The target is CyaY, a bacterial iron donor protein of the frataxin family, here from Pseudomonadota. The binder, an antibody Fv, was aimed at its N-terminal tail, the start of its first helix and the neighbouring strands. Every complex described here was modelled, and every binding outcome is a prediction drawn from those models rather than a measurement.

Target sequence: MSENNFDLIAENAIQAIMDKMENAEGAEDMELDLINGVLQAGFEDGSKIIINKQSPARQIWLASPLGPAHFSFDAESQSWRDDRSGEVLERVLERAMSQKLGTTIRLD

Starting heavy and light chains: VH: EVQLVESGGGLVQPGGSLRLSCVASGFTFSDNSMNWVRQAPGKGLEWLSYINRSGSNTYYADSVKGRFTISRDNAKNSMYLQMNSLRAEDTAVYYCVRGKQLRTPTITFETIDSWGQGTLVTVSS VL: DIVMTQSPLSLPVTPGEPASISCRSSQSLLFFGYSFLDWYLQKPGQSPQLLIYLASSRFSGVPDRFSGSGSGTDFTLKISRVEAEDVGVYYCMQNVGWYTFGQGTRLEIK

This is the structural model for those sequences.
Amino acid sequence: MSENNFDLIAENAIQAIMDKMENAEGAEDMELDLINGVLQAGFEDGSKIIINKQSPARQIWLASPLGPAHFSFDAESQSWRDDRSGEVLERVLERAMSQKLGTTIRLD
Amino acid sequence: EVQLVESGGGLVQPGGSLRLSCVASGFTFSDNSMNWVRQAPGKGLEWLSYINRSGSNTYYADSVKGRFTISRDNAKNSMYLQMNSLRAEDTAVYYCVRGKQLRTPTITFETIDSWGQGTLVTVSS
Amino acid sequence: DIVMTQSPLSLPVTPGEPASISCRSSQSLLFFGYSFLDWYLQKPGQSPQLLIYLASSRFSGVPDRFSGSGSGTDFTLKISRVEAEDVGVYYCMQNVGWYTFGQGTRLEIK
Repeated sequence: MSENNFDLIAENAIQAIMDKMENAEGAEDMELDLINGVLQAGFEDGSKIIINKQSPARQIWLASPLGPAHFSFDAESQSWRDDRSGEVLERVLERAMSQKLGTTIRLD
Repeated sequence: EVQLVESGGGLVQPGGSLRLSCVASGFTFSDNSMNWVRQAPGKGLEWLSYINRSGSNTYYADSVKGRFTISRDNAKNSMYLQMNSLRAEDTAVYYCVRGKQLRTPTITFETIDSWGQGTLVTVSS
Repeated sequence: DIVMTQSPLSLPVTPGEPASISCRSSQSLLFFGYSFLDWYLQKPGQSPQLLIYLASSRFSGVPDRFSGSGSGTDFTLKISRVEAEDVGVYYCMQNVGWYTFGQGTRLEIK
């Protein structure tokens, strides 16, 4: 994917992720912010989840207390998948949010 | 009305240099990426170079990498192509081409939509 | 580089009859549920103009007699009833990587 189209598509994906996080039941204690393409979720203990694009790598990167994850778009499944584990971005994000919030979070 | 006007074409000897200009009007130039595309006489289209809206990122086709430099001056609504070490195979009409963001219900992407009328570059001894 | 191959290279047509132009890519153009393929028309003495984007979407102002279809690697541009103003060279272009064009199909009235 050329970098120009990756940038636009990744920005749309991050906005969609933010919308899902905003609507998640049980996430009242999370502060959510999207500034300059960086999506940041803050929690009461001061920890954060950070999601941004990495255009040279054609990836969306997630940093959380669970560690880093680097997602590439998989054309066959039409989903963002961690380049090491193969996990879908939304499932990794649910796990990180659930750990911080002490309840099961769904992003569906 | 979107207008893109190229200038600076002409006859140049092999190994020479030439600078093309493109002046834009009818839209907010600094909101759009820009491209150069060429067409040799009687031949097809070849994309050459891209510059993002701020000018911070540039890309080149392998055929011109290292010889051509794209730049822009958003204050002057202008884009440029510096062409060095010109060869006979660089003979073509050169088009200034606007990048346009388009939307579907699920994605935003970019393609090329508006083309200038072109300026002819002839490289001949 | 992604190679784009068009057929036929020359297409004589009778006015009022349909026309069909094929384009094939060396790699799949399908990403995020869309095929990143555009069609352009270059009328005689003019610069190219965008007709179709994402394989099947008509650009603003393009008559509905133009339609695009296909997915992945194989694409078709159809003109349901050719008019004299449709004469020119048609190019497909991939938009997955930096733009590469097919070699062109010259549509002409016979």

Numbering runs sequentially along each chain, not by an antibody scheme. The target offered polar residues at E3, N4, N5, R58 and Q78, and hydrophobic ones at F6, L8, I9, F73 and W80. Each variant was compared with the parent sequence, meaning the best design up to that point.

## Variant 1: light F36Y

Light F36, in CDR-L1, rested against target I9. Under F36Y, predicted binding to the target was far better, and the variant became the parent sequence.

The tyrosine kept I9 and also packed against target N5. The binder shifted, bringing light F31 onto target I9 and giving light V96 a main-chain hydrogen bond with target F6. Heavy Y50, Y59 and Q101 lost their contacts with target N4, E3 and L8, respectively. A ring with a polar tip plausibly suited this boundary between isoleucine and asparagine, although no hydrogen bond from the new hydroxyl appeared.

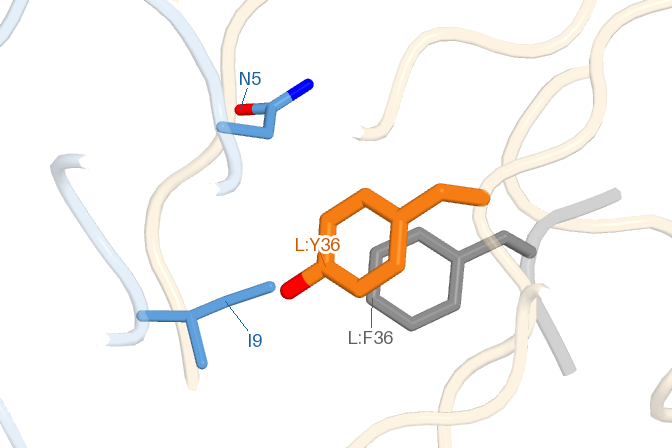
Light F36Y beside target N5 and I9, with the old side chain in gray, the new one in orange and target residues in blue. Only one of the repeated predictions is pictured each time, with dashes for its possible hydrogen bonds; some don't hold up in repeat predictions, and the text doesn't count them.

## Variant 2: heavy Q101R + light G97Y

Heavy Q101, in CDR-H3, now had no consistent contact, and light G97, in CDR-L3, only grazed target N4 and R58. Relative to the parent sequence, the pair was predicted to benefit binding, and both replacements were carried forward.

Heavy R101 lay against target L8, while light Y97 spread over target N4, S55, P56 and R58. Light F31 also picked up target F6. A tyrosine can fill space that glycine leaves empty, and rings pack well against proline and arginine. That made an attractive explanation, but neither replacement was tested alone.

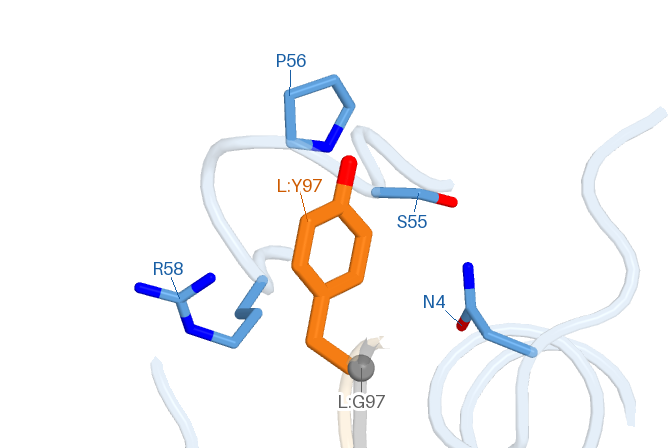
Light G97Y with target N4, S55, P56 and R58.

## Variant 3: heavy N57L + light F32L

Heavy N57, in CDR-H2, brushed target M1 and E3. Light F32 packed against target I9 and F73 and made a backbone hydrogen bond to target Q78. Checked in silico, the pair looked like a downgrade.

Heavy L57 reached target E3. Light L32 kept F73 and the Q78 bond but let go of I9, and light Y97 came off target P56. Leucine may have been too small to span the hydrophobic patch, though the heavy replacement could have contributed.

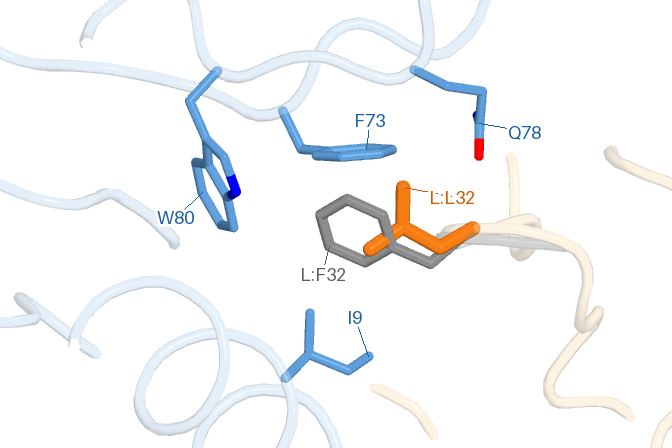
Light F32L with target I9, F73, Q78 and W80.

## Variant 4: light F31L

Light F31 sat against target F6, I9 and F73. With F31L introduced, binding was predicted to weaken sharply.

The model no longer settled on a reliable binding position, so there were no new contacts to interpret. As a lone replacement, this was good evidence that light F31 mattered. Leucine is still hydrophobic, which suggested that the size and flat shape of the ring counted among the target's own aromatic side chains.

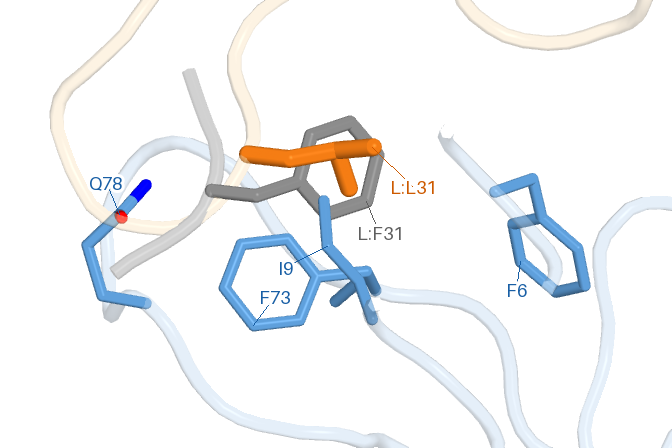
Light F31L with target F6, I9, F73 and Q78.

## Variant 5: heavy N52I + N57Y, light Y36Q + W98H

Heavy N52 just reached target E3, and heavy N57 skimmed M1 and E3. Light Y36 packed against target N5 and I9, and light W98 against target E3 and N4. Adding these replacements was expected to make binding much weaker.

No trustworthy arrangement of the complex emerged. Two large aromatics at the interface had become smaller, more polar residues, so lost packing was a reasonable suspicion, but the blame could not be pinned on one position.

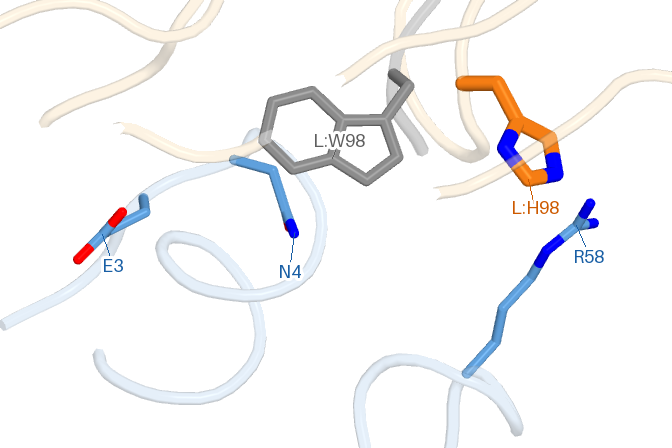
Light W98H with target E3, N4 and R58.

## Variant 6: heavy N52D + N57R, light F32Q + Y36R

Heavy N52 and N57 lay at the fringe of the target's tail. Light F32 and Y36 both covered target I9, with F32 also engaging F73 and Q78, and Y36 engaging N5. Under these replacements, modelled binding was far worse.

Again the binder could not be placed with confidence. Glutamine and arginine are costly to bury against a hydrophobic residue such as target I9, which may have been the problem. Heavy D52 could also have repelled target E3.

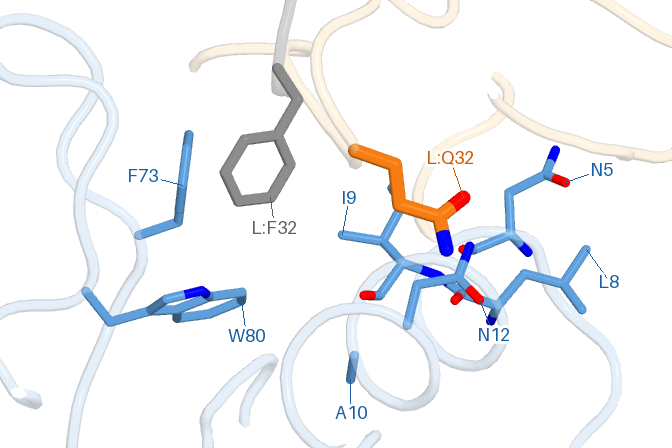
Light F32Q, with the variant laid onto the parent's pose, near target N5, L8, I9, N12, F73 and W80.

## Variant 7: heavy F109Y, light F31R + F32L + N95E

Heavy F109 made only glancing contact with target N5 and L8. Light F31 and F32 shared target I9 and F73, with F31 also on F6 and F32 bonded to Q78. The backbone of light N95 hydrogen-bonded to target N5. Relative to the parent sequence, the set was likely to be very detrimental to binding.

The binder moved. Light R31 still met I9 and F73, but light L32 ended up on target N12 and A13. Light E95 kept its backbone bond, and heavy Y109 stayed peripheral. Light V96 lost its main-chain bonds to target N5 and F6, and light Y97 left N4. Removing both CDR-L1 rings probably loosened the anchor that positioned CDR-L3.

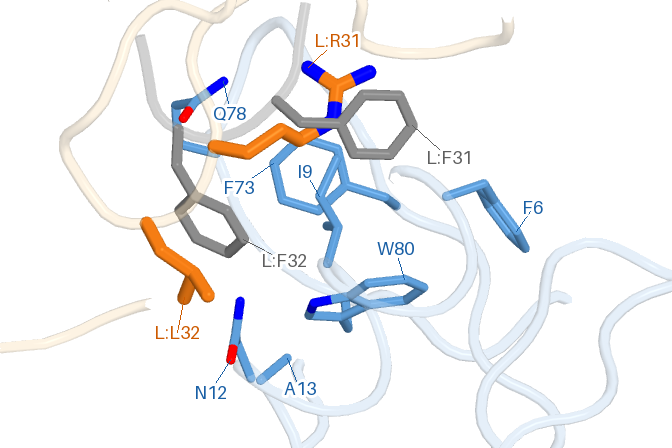
Light F31R and F32L with target F6, I9, N12, A13, F73 and Q78.

## Variant 8: light S28R + L30Y

In CDR-L1, light S28 was at the limit of contact with target A75, and light L30 leaned on target Q78. In the model, the pair looked like a major downgrade.

Light R28 gained nothing, and light Y30 packed against A75 instead of Q78. The backbone bonds from light F32 to target Q78 and from light V96 to target N5 both disappeared. Losing the loop's hold on Q78 was a plausible cause, though either replacement could have been responsible.

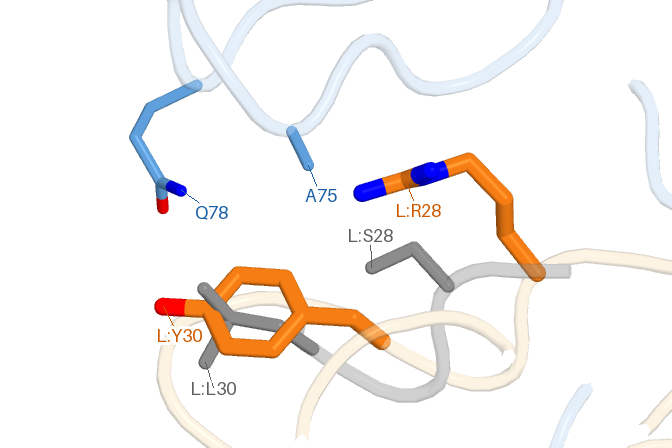
Light L30Y and S28R with target A75 and Q78.

## Variant 9: light L30N

Here light L30, which packed against target Q78, was replaced alone. With L30N in the binder, binding was predicted to stay about the same, and the parent sequence was kept.

The asparagine touched target A75 and hydrogen-bonded to Q78, while light F31 gained target W80. A polar contact apparently substituted for the leucine's packing, so this position did not need to be hydrophobic.

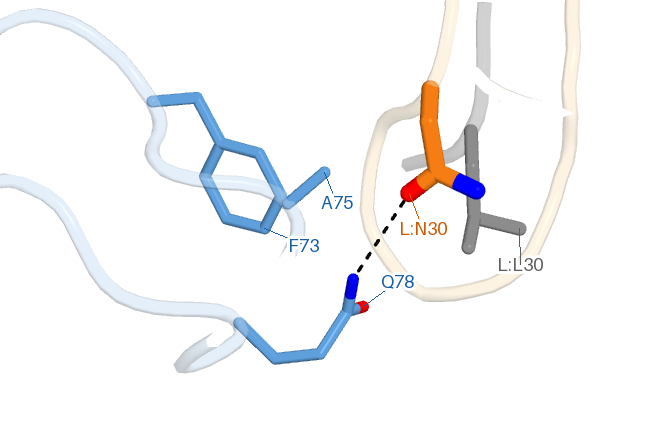
Light L30N with target F73, A75 and Q78.

## Variant 10: heavy Y59W, light L30W + F31V + G33H

Heavy Y59 had no lasting contact. Light L30 lay against target Q78, light G33 grazed it, and light F31 covered target F6, I9 and F73. Adding the set was predicted to make binding weaker.

Heavy W59 found target P56, light W30 packed against Q78 and bonded to it through the backbone, and light H33 engaged nothing steadily. Light V31 kept only I9 and F73. Heavy Y50 and N57 gained contacts with target E3, and light F32 with Q78. However, light F32 lost I9, heavy R101 lost L8, and light V96 lost its bond to N5. The peripheral gains apparently did not repay thinner hydrophobic packing. The contacts did not explain why this fared less badly than F31L alone.

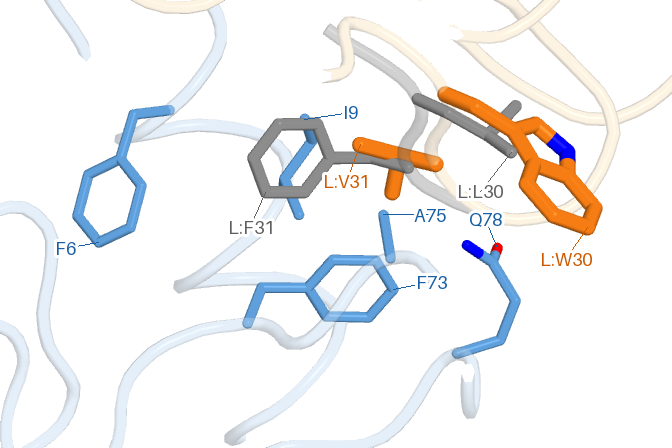
Light F31V and L30W with target F6, I9, F73, A75 and Q78.

## Variant 11: light V96E + Y97T

Light V96 made main-chain hydrogen bonds with target N5 and F6 and packed against F6. Light Y97 covered target N4, S55, P56 and R58. Under this pair, computed binding was worse.

Light E96 kept the valine's contacts and added a salt bridge to target R58, while light T97 was left with just a hydrogen bond to R58. Polar pairs must pay for the water they displace, and these probably could not make up for the tyrosine's broad packing.

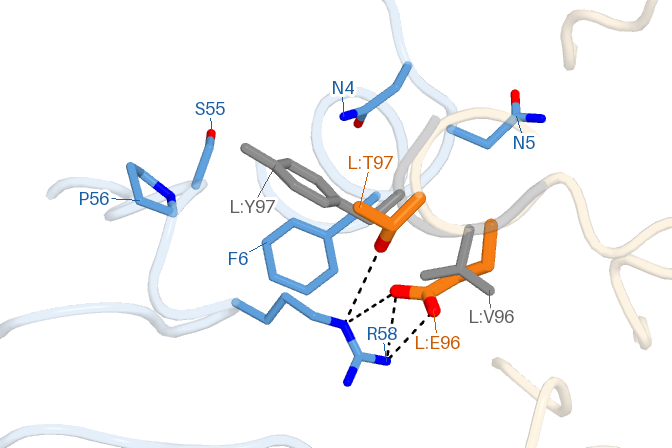
Light V96E and Y97T with target N4, N5, F6, S55, P56 and R58.

## Variant 12: heavy N57T + T108S

Heavy N57 was marginally in touch with target M1 and E3, as was heavy T108 with target L8. The pair was likely to be neutral for binding, and it was not carried forward.

Heavy T57 packed against E3, heavy Y50 lost a hydrogen bond to that same residue, and heavy S108 remained marginal. These conservative replacements at the rim seemed only to trade minor contacts.

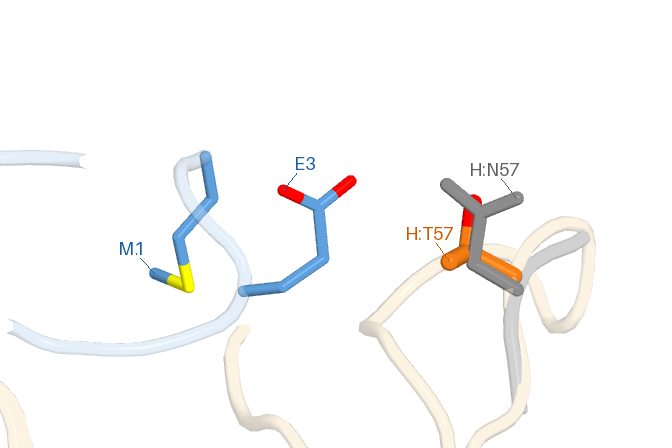
Heavy N57T with target M1 and E3.

## Variant 13: heavy R53S + T106D + I112F, light N95L

Heavy R53, in CDR-H2, and heavy T106 and I112, in CDR-H3, had no regular contact with the target. Light N95 bonded to target N5 through its backbone. Checked computationally, the set looked like an upgrade, and it became the parent sequence.

The new heavy residues made no steady contact either, and light L95 kept the backbone bond. Heavy Y50 switched its hydrogen bond to the backbone of target E3. Light Y97 took up target F6 as light F31 released it, and light V96 lost its bond to N5. These exchanges did not clearly explain the gain. Better support for the loops was possible, but no single replacement could be credited.

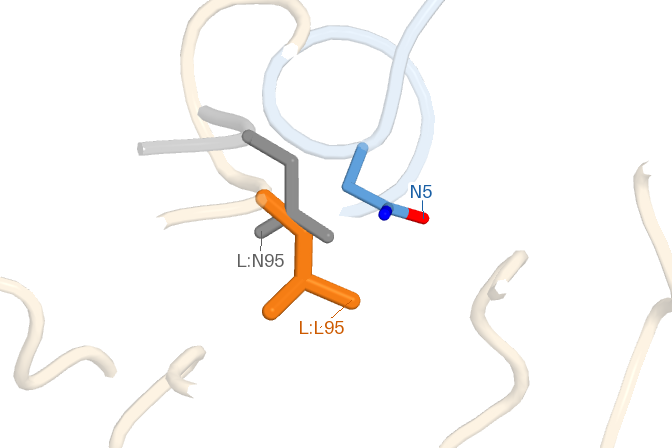
Light N95L beside target N5.

## Variant 14: light S57N

Light S57, in CDR-L2, made no persistent contact with the target. With S57N introduced, binding was expected to remain about the same, and the parent sequence stayed.

The asparagine also stayed clear of the target, which fitted the result. Heavy Y50 lost its backbone-directed bond to target E3, and light W98 its packing there, suggesting that those contacts were dispensable.

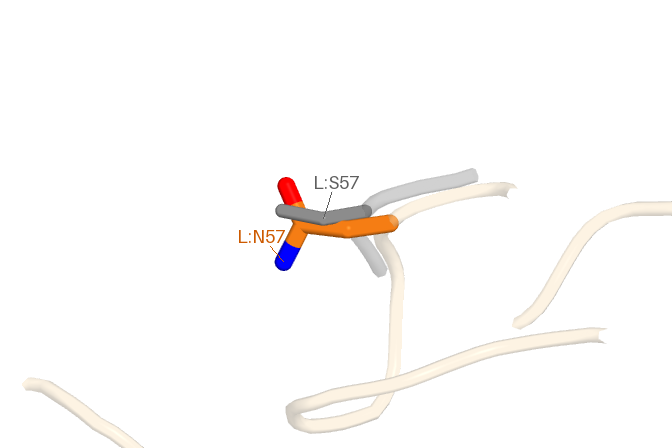
Light S57N, with no target residue close enough to be drawn.

## Variant 15: heavy N52D + F109S, light L95I + Y97F

Heavy N52 grazed target M1, and heavy F109 skimmed target N5 and L8. Light L95 made its backbone bond to target N5, and light Y97 packed against target F6 and R58. Adding these replacements was predicted to make binding much weaker.

The binder shifted, yet each new residue kept its predecessor's contacts, so those offered no explanation. Shrinking heavy F109 or placing a beta-branched residue at light 95 might have disturbed the loops, but that was only a guess.

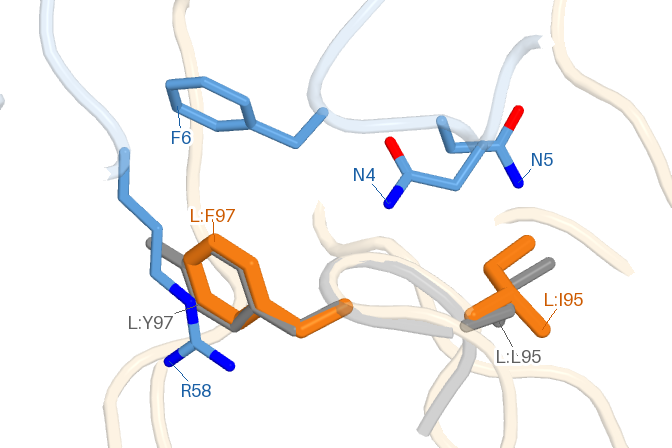
Light Y97F and L95I with target N4, N5, F6 and R58.

## The resulting design

The best design overall was variant 13, carrying heavy R53S + Q101R + T106D + I112F and light F36Y + N95L + G97Y. Its modelled interface was confident, and it was predicted to bind far better than the starting antibody.

Final heavy and light chains: VH: EVQLVESGGGLVQPGGSLRLSCVASGFTFSDNSMNWVRQAPGKGLEWLSYINSSGSNTYYADSVKGRFTISRDNAKNSMYLQMNSLRAEDTAVYYCVRGKRLRTPDITFETFDSWGQGTLVTVSS VL: DIVMTQSPLSLPVTPGEPASISCRSSQSLLFFGYSYLDWYLQKPGQSPQLLIYLASSRFSGVPDRFSGSGSGTDFTLKISRVEAEDVGVYYCMQLVYWYTFGQGTRLEIK

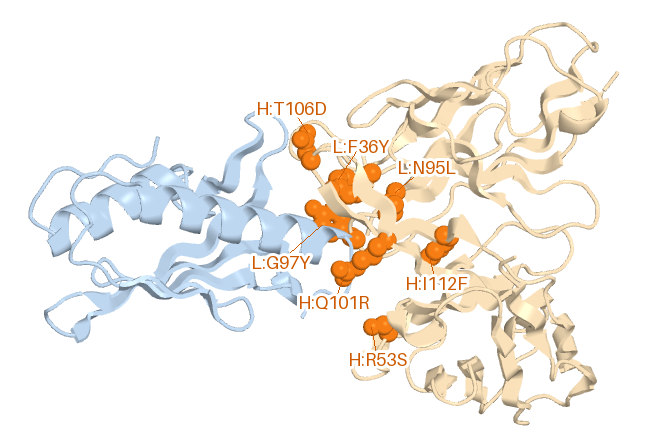
The whole final complex, with the target in pale blue, the binder in pale orange and side chains that differ from the start as orange spheres.

## What the predictions favored

The light chain carried most of the interface. The predictions favored phenylalanines at light 31 and 32 over target I9 and F73, and tyrosine at light 36 across target N5 and I9. Single replacements supported positions 31 and 36 directly, while the case for 32 rested on combinations. The best design also had aromatics at light 97, against target F6 and R58, and at light 98, along target E3 and N4.

Backbone hydrogen bonds accompanied this packing, from light 30 and 32 to target Q78, light 95 and heavy E110 to target N5, and light 96 to target F6. Heavy Y50 added a contact with target E3. Light 30 accepted leucine or asparagine, both of which reached Q78, and conservative replacements at heavy 57, heavy 108 and light 57 made little predicted difference.

The models argued against putting smaller or charged side chains in place of the CDR-L1 aromatics, pulling that loop off target Q78, or trading the ring at light 97 for polar contacts with target R58.